Recognition of a VapC family toxin by a minibinder

A tyrosine on a β-strand lay in the midst of this site, with helices on either side. It belonged to the target, a VapC family toxin of a type II toxin-antitoxin system from Thiothrix lacustris. The structures and binding effects described here were all computed, and none was measured.

Target sequence: MELSSIGKGIFYLDANAFIYALEAHPEFVGQVTALFEVIAATGSTSVTSELTLAECLVKPFEKQDVGSQMQYERHISPSEALLVIPVSRQILKDAAQLRAFFKNKCRIPSI

Starting binder sequence: DSSVLLIVVRFSPKKGLRIYPFTVGPIKSLKELAALVGVVASIPKAKKEDEEEDEEEFVEELEEALEELKKRLNQ

In silico complex, binder last:
């Protein structure tokens, strides 16, 4: 599906979406910029996990780059446009149960 | 009747932007949204140095998990 044909919805963003945008990835910054433009133009909501922030902060901490650390924390913060889902015990249990259902259904021995 | 479009965005280091749209039923609470996000976040990504992720398996697993969630929420 082409990015330009997507309507209003809820966009799940992984760590690379934020990394490529904030660090201006030489190959993919154009794609990530277009993604955020579509999200804004359609009035869509974005959602991510608190683990996304953790993933983004590894390199800035390794480099002792306080400027980048502050930028990631600012951009990966709850707002009207972005929901940041906590990593709670109950959320993890619910996710595991749903994934286990798929694995049990697809557990077919070779015939 | 207010189905929601969930657009899972993943960036592959090799292929760049990957978009997986799913039509889900109405999301009535933050708890429901959190469960969806937990499923998406828990599905493993392919390593950069390995083969690319099996896209068909990812889509199948996510679709089945979303259908199971819908069934549980309608009880």
């Amino acid at each position: 599906m082409e990015l330009s044909s997507i309507g209003k919805g809820i966009f799940y963003l992984d760590a690379n979406a934020f990394i490529y945008a904030l660090e201006a990835h030489p190959e993919f910054v154009g794609q990530v910029t277009a993604l955020f433009e579509v999200i804004a133009a359609t009035g869509s909501t974005s959602v991510t996990s608190e683990l996304t922030l953790a993933e983004c902060l590894v390199k800035p901490f390794e480099k002792q780059d306080v400027g980048s650390q502050m930028q990631y924390e600012r951009h990966i913060s709850p707002s009207e446009a972005l929901l940041v889902i906590p990593v709670s015990r109950q959320i993890l249990k619910d996710a595991a149960q749903l994934r286990a259902f798929f694995k049990n259904k697809c557990r077919i021995p070779s015939i | 009747d207010s189905s929601v479009l969930l657009i899972v965005v993943r960036f592959s280091p090799k292929k760049g932007l990957r978009i997986y749209p799913f039509t889900v039923g109405p999301i009535k609470s933050l708890k429901e949204l959190a469960a969806l996000v937990g499923v998406v976040a828990s599905i493993p990504k392919a390593k950069k140095e390995d083969e690319e992720e099996d896209e068909e398996e990812f889509v199948e697993e996510l679709e089945e998990a979303l259908e199971e969630l819908k069934k549980r929420l309608n009880q």

The binder's first strand paired with the target's backbone at Ile10 and at that tyrosine, Tyr12, while its second strand lay near the target's N-terminus. Its first helix covered target Tyr12 and reached the helix bearing Ala95 and Arg99, and its second helix lay against target Leu98 and Phe102. Each round made one swap in the template, the best design so far, which at first was the starting binder.

Round 1. K45F replaced a binder loop lysine that only grazed target Glu55. The change was predicted to be neutral for binding, and the template stayed. The phenylalanine merely brushed target Arg99, so its ring apparently found no surface to cover.

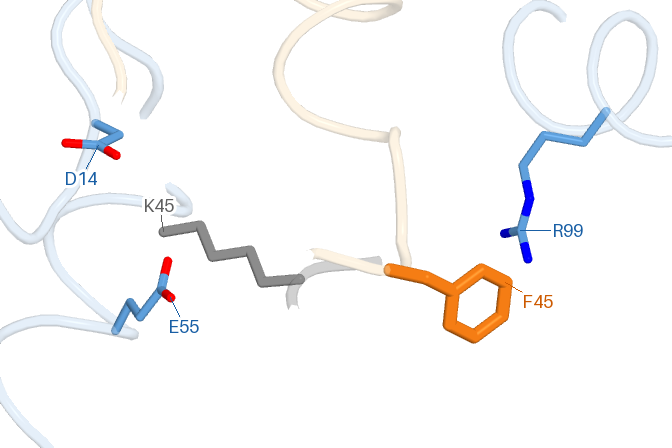
K45F near target Asp14, Glu55 and Arg99, with the old side chain gray, the new one orange and the target's residues blue. The close-ups each come from a single predicted structure, whose polar contacts are dashed; the description keeps to bonds found in a majority of the models.

Round 2. K45I exchanged the same lysine, at the fringe of target Glu55, for a branched hydrocarbon. The computed consequence was preserved binding, and the swap was set aside. Isoleucine made no lasting contact with the target. With the previous round, this suggested that the lysine's charge contributed little.

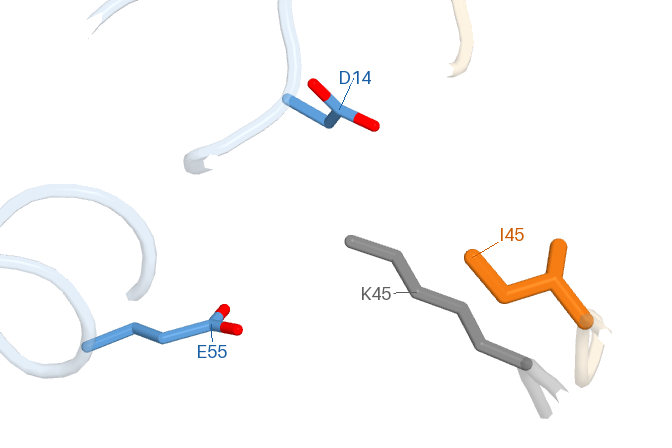
K45I with target Asp14 and Glu55.

Round 3. G38Y put a large ring in the binder's first helix, where glycine had lightly touched target Ile91 and Ala95. Against the template it likely tied on predicted binding, and it was not kept. The tyrosine packed against target Ser49, Leu51, Ile85, Val87, Ile91 and Leu92 and hydrogen-bonded to the backbone of Ile85 and Pro86. However, binder Ile43 lost its packing on target Arg99, and binder Phe11 lost contacts too. Such shifts may have cancelled the benefit of the added surface.

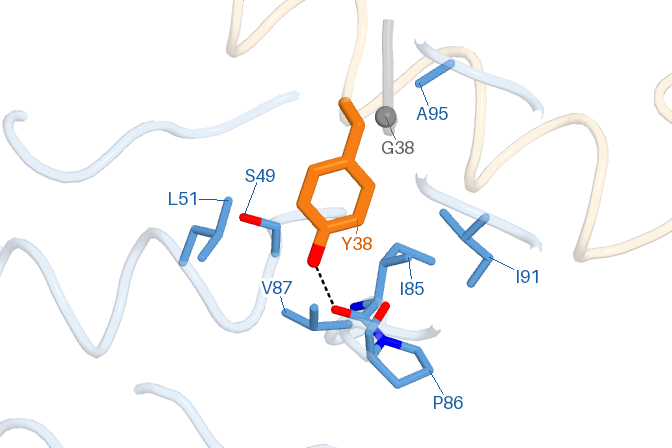
G38Y among target Ser49, Leu51, Ile85, Pro86, Val87, Ile91 and Ala95.

Round 4. I27T made a binder loop residue smaller and more polar where isoleucine had just reached target Ile10. The prediction registered no appreciable change in binding, so isoleucine remained. Threonine had no persistent target contact, and the faint one it gave up seemed dispensable.

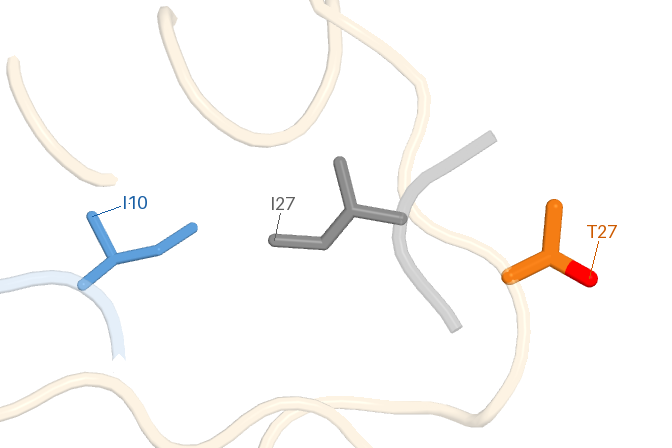
I27T beside target Ile10.

Round 5. E60D shortened an acidic residue of the binder's second helix that rested on target Phe102. The variant's modelled grip was neither tighter nor looser, and the template stood. Aspartate still lay against the ring, so the extra methylene of glutamate was probably unnecessary.

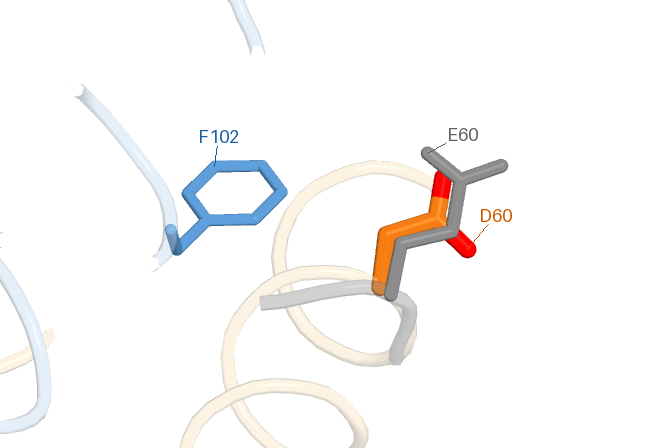
E60D beside target Phe102.

Round 6. S42I replaced a serine in the binder's first helix whose backbone hydrogen-bonded to target Arg99. Following the swap, predicted binding was greatly enhanced, and the variant became the template. Isoleucine kept that bond and packed on target Ala95. Binder Ile43 also settled on Ala95 and binder Leu69 on target Asp94, while binder Ala34 left target Ile91 and binder Val39 left target Ala95 and Leu98. An alanine's small methyl group leaves room for a bulky nonpolar partner, and filling that room probably seated the binder better on this helix.

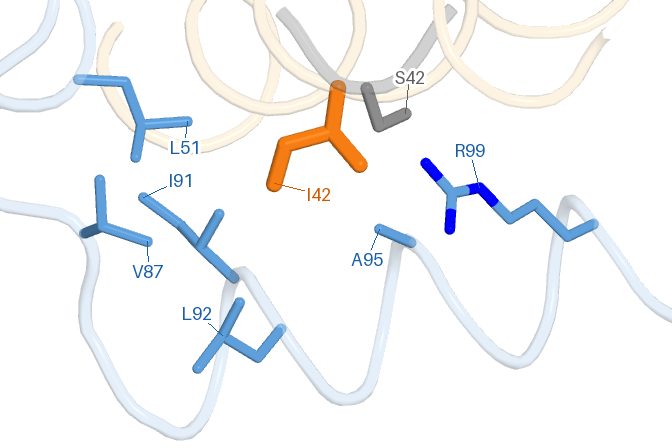
S42I with target Leu51, Val87, Ile91, Leu92, Ala95 and Arg99.

Round 7. F11V removed a ring from the binder's first strand that had packed on target Asn16, Ala17, Tyr20, Phe28, Gln31 and Val32. The change was computed to be neutral for binding and was not adopted. Valine retained the backbone hydrogen bonds to target Asp14 and Asn16 and the packing on Asn16, Ala17 and Tyr20, but fell short of the rest. Binder Leu17 gained contact with target Leu35, which may have compensated.

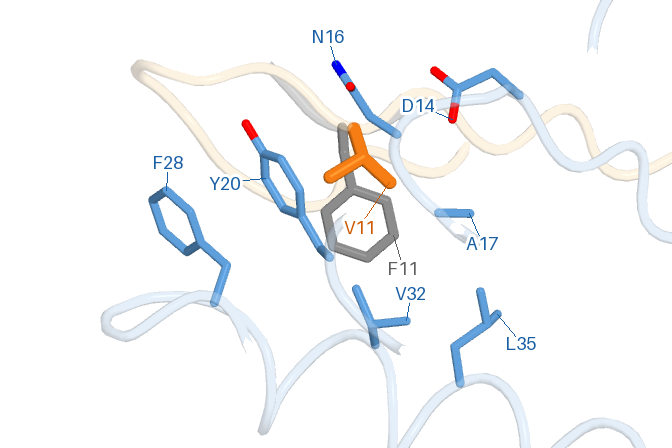
F11V with target Asp14, Asn16, Ala17, Tyr20, Phe28, Val32 and Leu35.

Round 8. G38V added a branched side chain to the binder glycine that now skimmed only target Ile91. The expected consequence was weakened binding, so glycine stayed. Valine packed on target Ile91 and Ala95, but binder Ile42 lost Ala95, and binder Leu33 and Ala41 lost target Ile10 and Tyr12, respectively. Although other helix contacts formed, valine seemed to shift the helix without supplying the broad packing that tyrosine had offered.

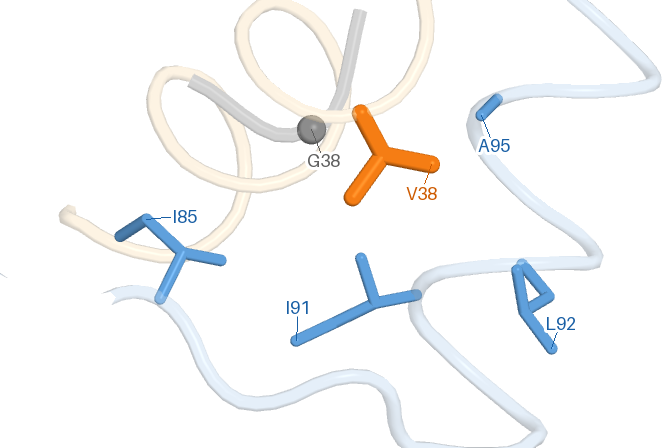
G38V with target Ile85, Ile91, Leu92 and Ala95.

Round 9. V37Y enlarged a valine of the binder's first helix that nestled among target Tyr12, Val47 and Ile85. Against the template it likely lost on predicted binding, by a wide margin, and was discarded. The tyrosine kept Tyr12 and Val47, reached target Thr48 and Ser49 and hydrogen-bonded to the backbone of Leu13, but left Ile85. Around target Tyr12, binder Leu6 and Leu33 moved in and Ala41 moved away. The ring was probably too large for a space that suited valine.

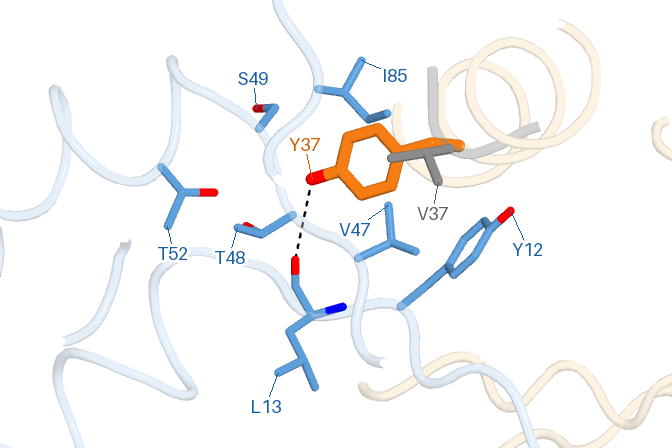
V37Y with target Tyr12, Leu13, Val47, Thr48, Ser49, Thr52 and Ile85.

Round 10. I19W placed an indole on the binder's second strand, where isoleucine had packed on target Leu3 and Ile6. The calculation showed essentially no change in binding, and the template was retained. Tryptophan held both contacts and added target Met1 and Glu2, while binder Pro21 lost Met1. The ring may simply have taken over its neighbour's share of the surface.

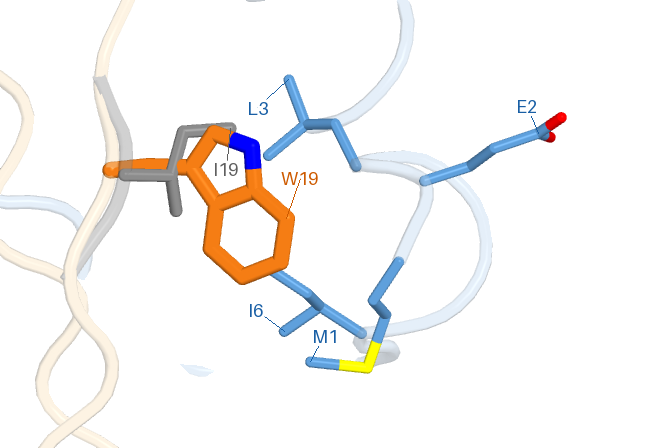
I19W with target Met1, Glu2, Leu3 and Ile6.

Round 11. I19L moved the branch point of the same binder isoleucine, which lay on target Leu3 and Ile6. The variant's predicted grip was tighter than before, and it became the template. Leucine itself packed only on Leu3, but binder Val9 gained target Phe11 and Tyr12, and binder Leu17 gained target Leu35. The binder's own Phe11 gave up its backbone hydrogen bonds and its contact with target Gln31. Leucine's shape perhaps let the neighbouring nonpolar residues settle more closely.

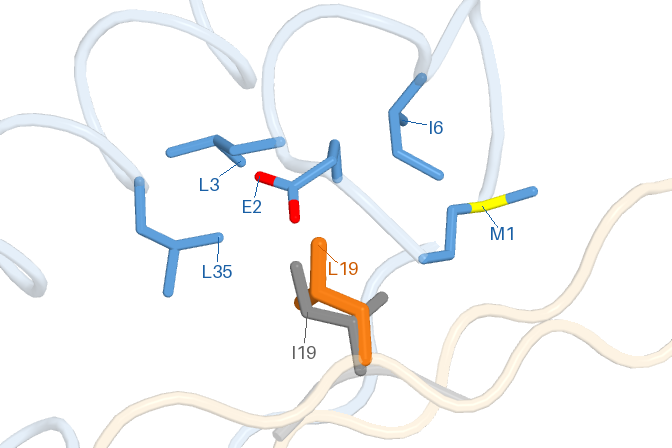
I19L with target Met1, Glu2, Leu3, Ile6 and Leu35.

Round 12. I27S put serine in place of the binder loop isoleucine that grazed target Ile10. Following the swap, modelled binding was sharply reduced, and isoleucine was kept. Serine made no stable target contact, binder Val8 came off target Tyr12, and binder Lys45 gained a salt bridge to target Glu55. The local contacts did not explain so large a loss. Threonine, tolerated on an earlier template, shares isoleucine's β-branch, so the branch may have helped support the binder's fold.

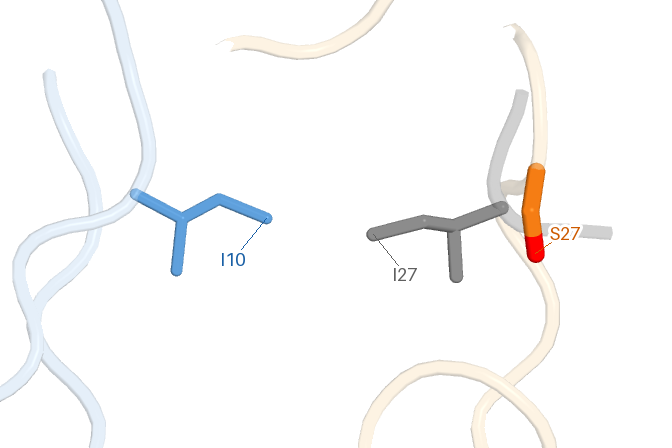
I27S beside target Ile10.

Round 13. F11Y added a hydroxyl to the binder ring that sat on target Asn16, Ala17, Tyr20, Phe28 and Val32. The change was predicted to hurt binding and was dropped. Tyrosine kept this packing, hydrogen-bonded to the backbone of target Val32 and formed a bond from its own backbone to Asn16. Elsewhere, binder Arg10 lost its salt bridge to target Asp14, binder Leu17 left target Leu35, and binder Leu69 left target Asp94. The new bonds apparently did not repay these losses and the cost of stripping water from a hydroxyl.

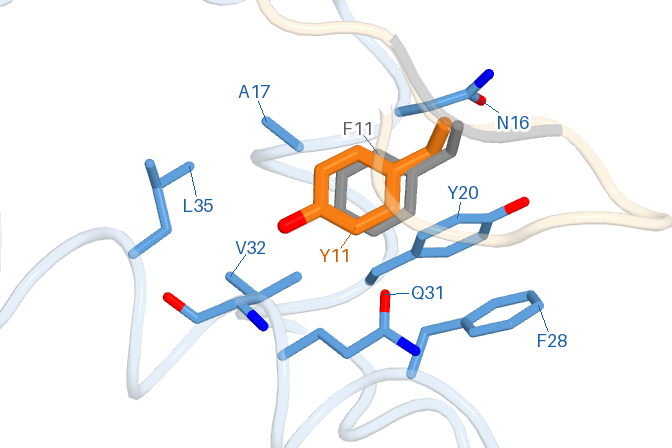
F11Y with target Asn16, Ala17, Tyr20, Phe28, Gln31, Val32 and Leu35.

Round 14. P21G removed a proline of the binder's second strand that packed on target Met1. The computed consequence was weakened binding, and proline stayed. Glycine scarcely reached Met1, although binder Leu19 formed a backbone hydrogen bond with it and binder Lys45 paired with target Glu55. The loss of proline's nonpolar surface and rigidity probably outweighed both.

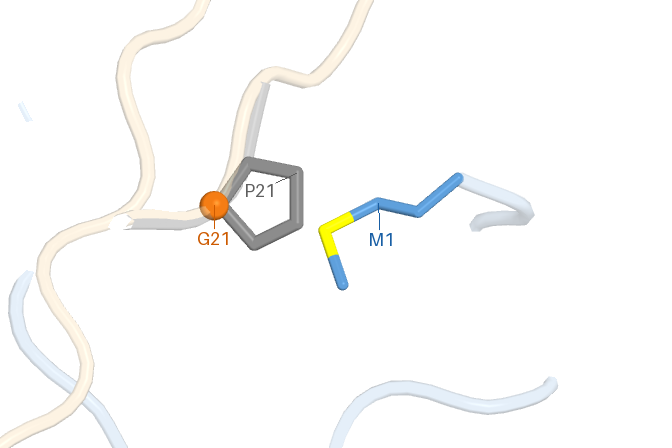
P21G beside target Met1.

Round 15. L19E introduced a charge where the binder's leucine packed on target Leu3. Against the template it likely lost on predicted binding, so leucine remained. Glutamate only brushed target Phe11 and Leu35. Binder Val9 lost its packing on target Phe11 and Tyr12, and the salt bridge from binder Arg10 to target Asp14 disappeared. A carboxylate seemed ill suited to a patch where isoleucine, tryptophan and leucine had all found nonpolar partners.

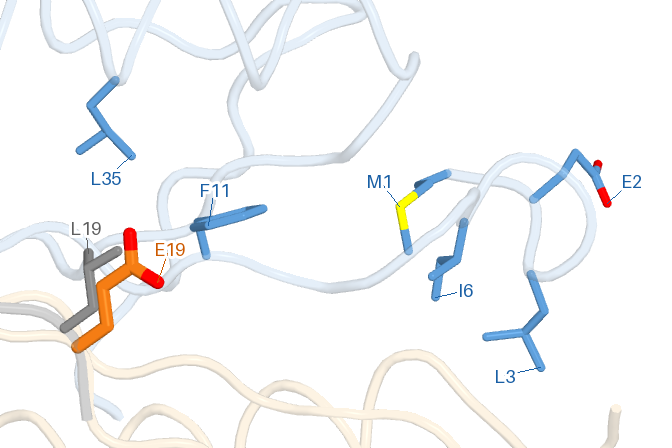
L19E with target Met1, Glu2, Leu3, Ile6, Phe11 and Leu35.

Round 16. V8M lengthened a valine of the binder's first strand that rested on target Tyr12. The prediction showed a large decrease in binding, and the swap was rejected. Methionine hardly met the ring. Farther off, binder Ile42 lost its backbone bond to target Arg99, binder Ile43 left target Ala95 and binder Glu68 left target Phe101, although Ile42 and binder Lys45 found new partners. Valine's compact, strand-favoring shape probably helped position the whole binder over Tyr12.

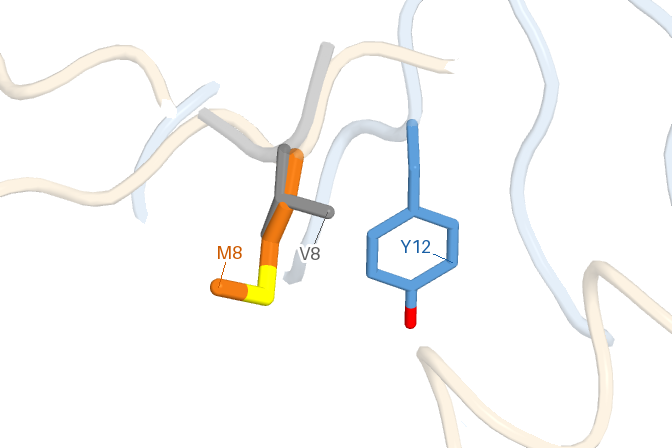
V8M beside target Tyr12.

Round 17. F11M put a flexible chain in place of the binder ring lying on target Asn16, Ala17, Tyr20, Phe28 and Val32. The variant's expected grip was looser than before, and phenylalanine was retained. Methionine made backbone hydrogen bonds to target Asp14 and Asn16 but did not reach Phe28 or Val32. Valine had given up the same packing without penalty on an earlier template, so reach alone was an unlikely explanation. As with tyrosine, binder Arg10 lost target Asp14 and binder Leu69 lost target Asp94, which may have mattered more.

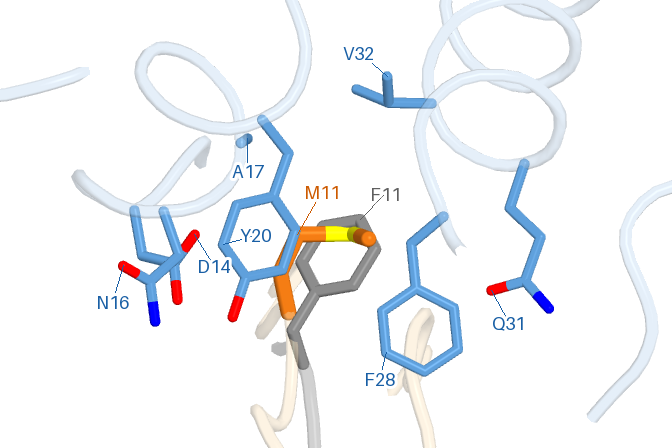
F11M with target Asp14, Asn16, Ala17, Tyr20, Phe28, Gln31 and Val32.

Round 18. G38S gave a small polar side chain to the binder glycine at the edge of target Ile91. Following the swap, predicted binding was greatly reduced, and the template was unchanged. Serine packed on Ile91, but binder Ile42 lost its bond to target Arg99, binder Ile43 left target Ala95 and binder Leu69 left target Asp94. Like valine, serine appeared to disturb the helix without adding enough packing in return, and its hydroxyl faced a nonpolar residue.

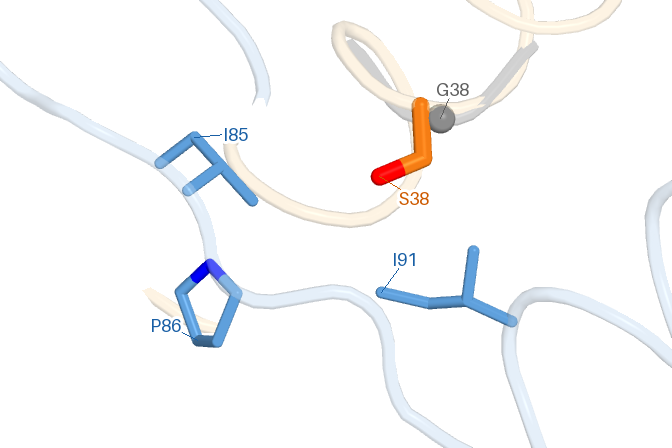
G38S with target Ile85, Pro86 and Ile91.

The best design came from round 11 and carried S42I and I19L. It was predicted to bind far better than the starting binder, and its interface was modelled with confidence.

Final binder sequence: DSSVLLIVVRFSPKKGLRLYPFTVGPIKSLKELAALVGVVAIIPKAKKEDEEEDEEEFVEELEEALEELKKRLNQ

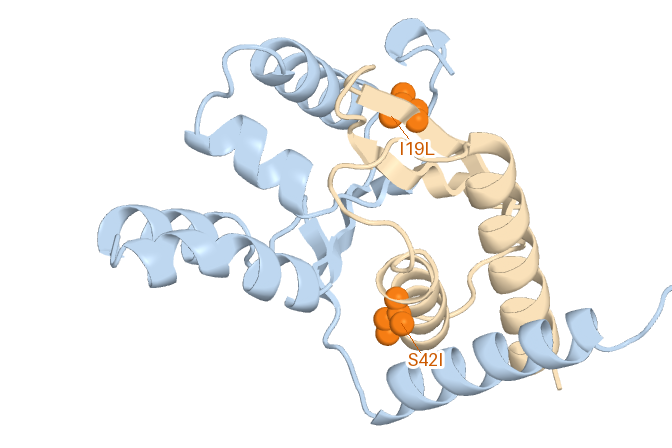
The final complex, with the target pale blue, the binder pale orange and the side chains that differ from the start as orange spheres.

The predictions favored a binder that paired its strand with target Ile10 and Tyr12 and set compact nonpolar side chains against the Tyr12 ring, with valine at binder positions 8 and 37. The clearest gain came from isoleucine at binder position 42, covering target Ala95 beside a backbone hydrogen bond to Arg99. Near the target's N-terminus, they favored leucine at binder position 19 against Leu3 and proline at 21 against Met1. Phenylalanine suited binder position 11, facing target Tyr20 and Phe28, with valine a match on an earlier template. Glycine at 38 and isoleucine at 27 were never bettered, whereas binder positions 45 and 60 were indifferent to the swaps tried.

The predictions argued most strongly against methionine at binder position 8, tyrosine at 37 and serine at 27 or 38. They also disfavored valine at 38, a negative charge at 19, glycine at 21, and tyrosine or methionine at 11. Added contacts often brought no computed benefit when they came at the expense of existing ones, especially around target Tyr12, Ala95 and Arg99.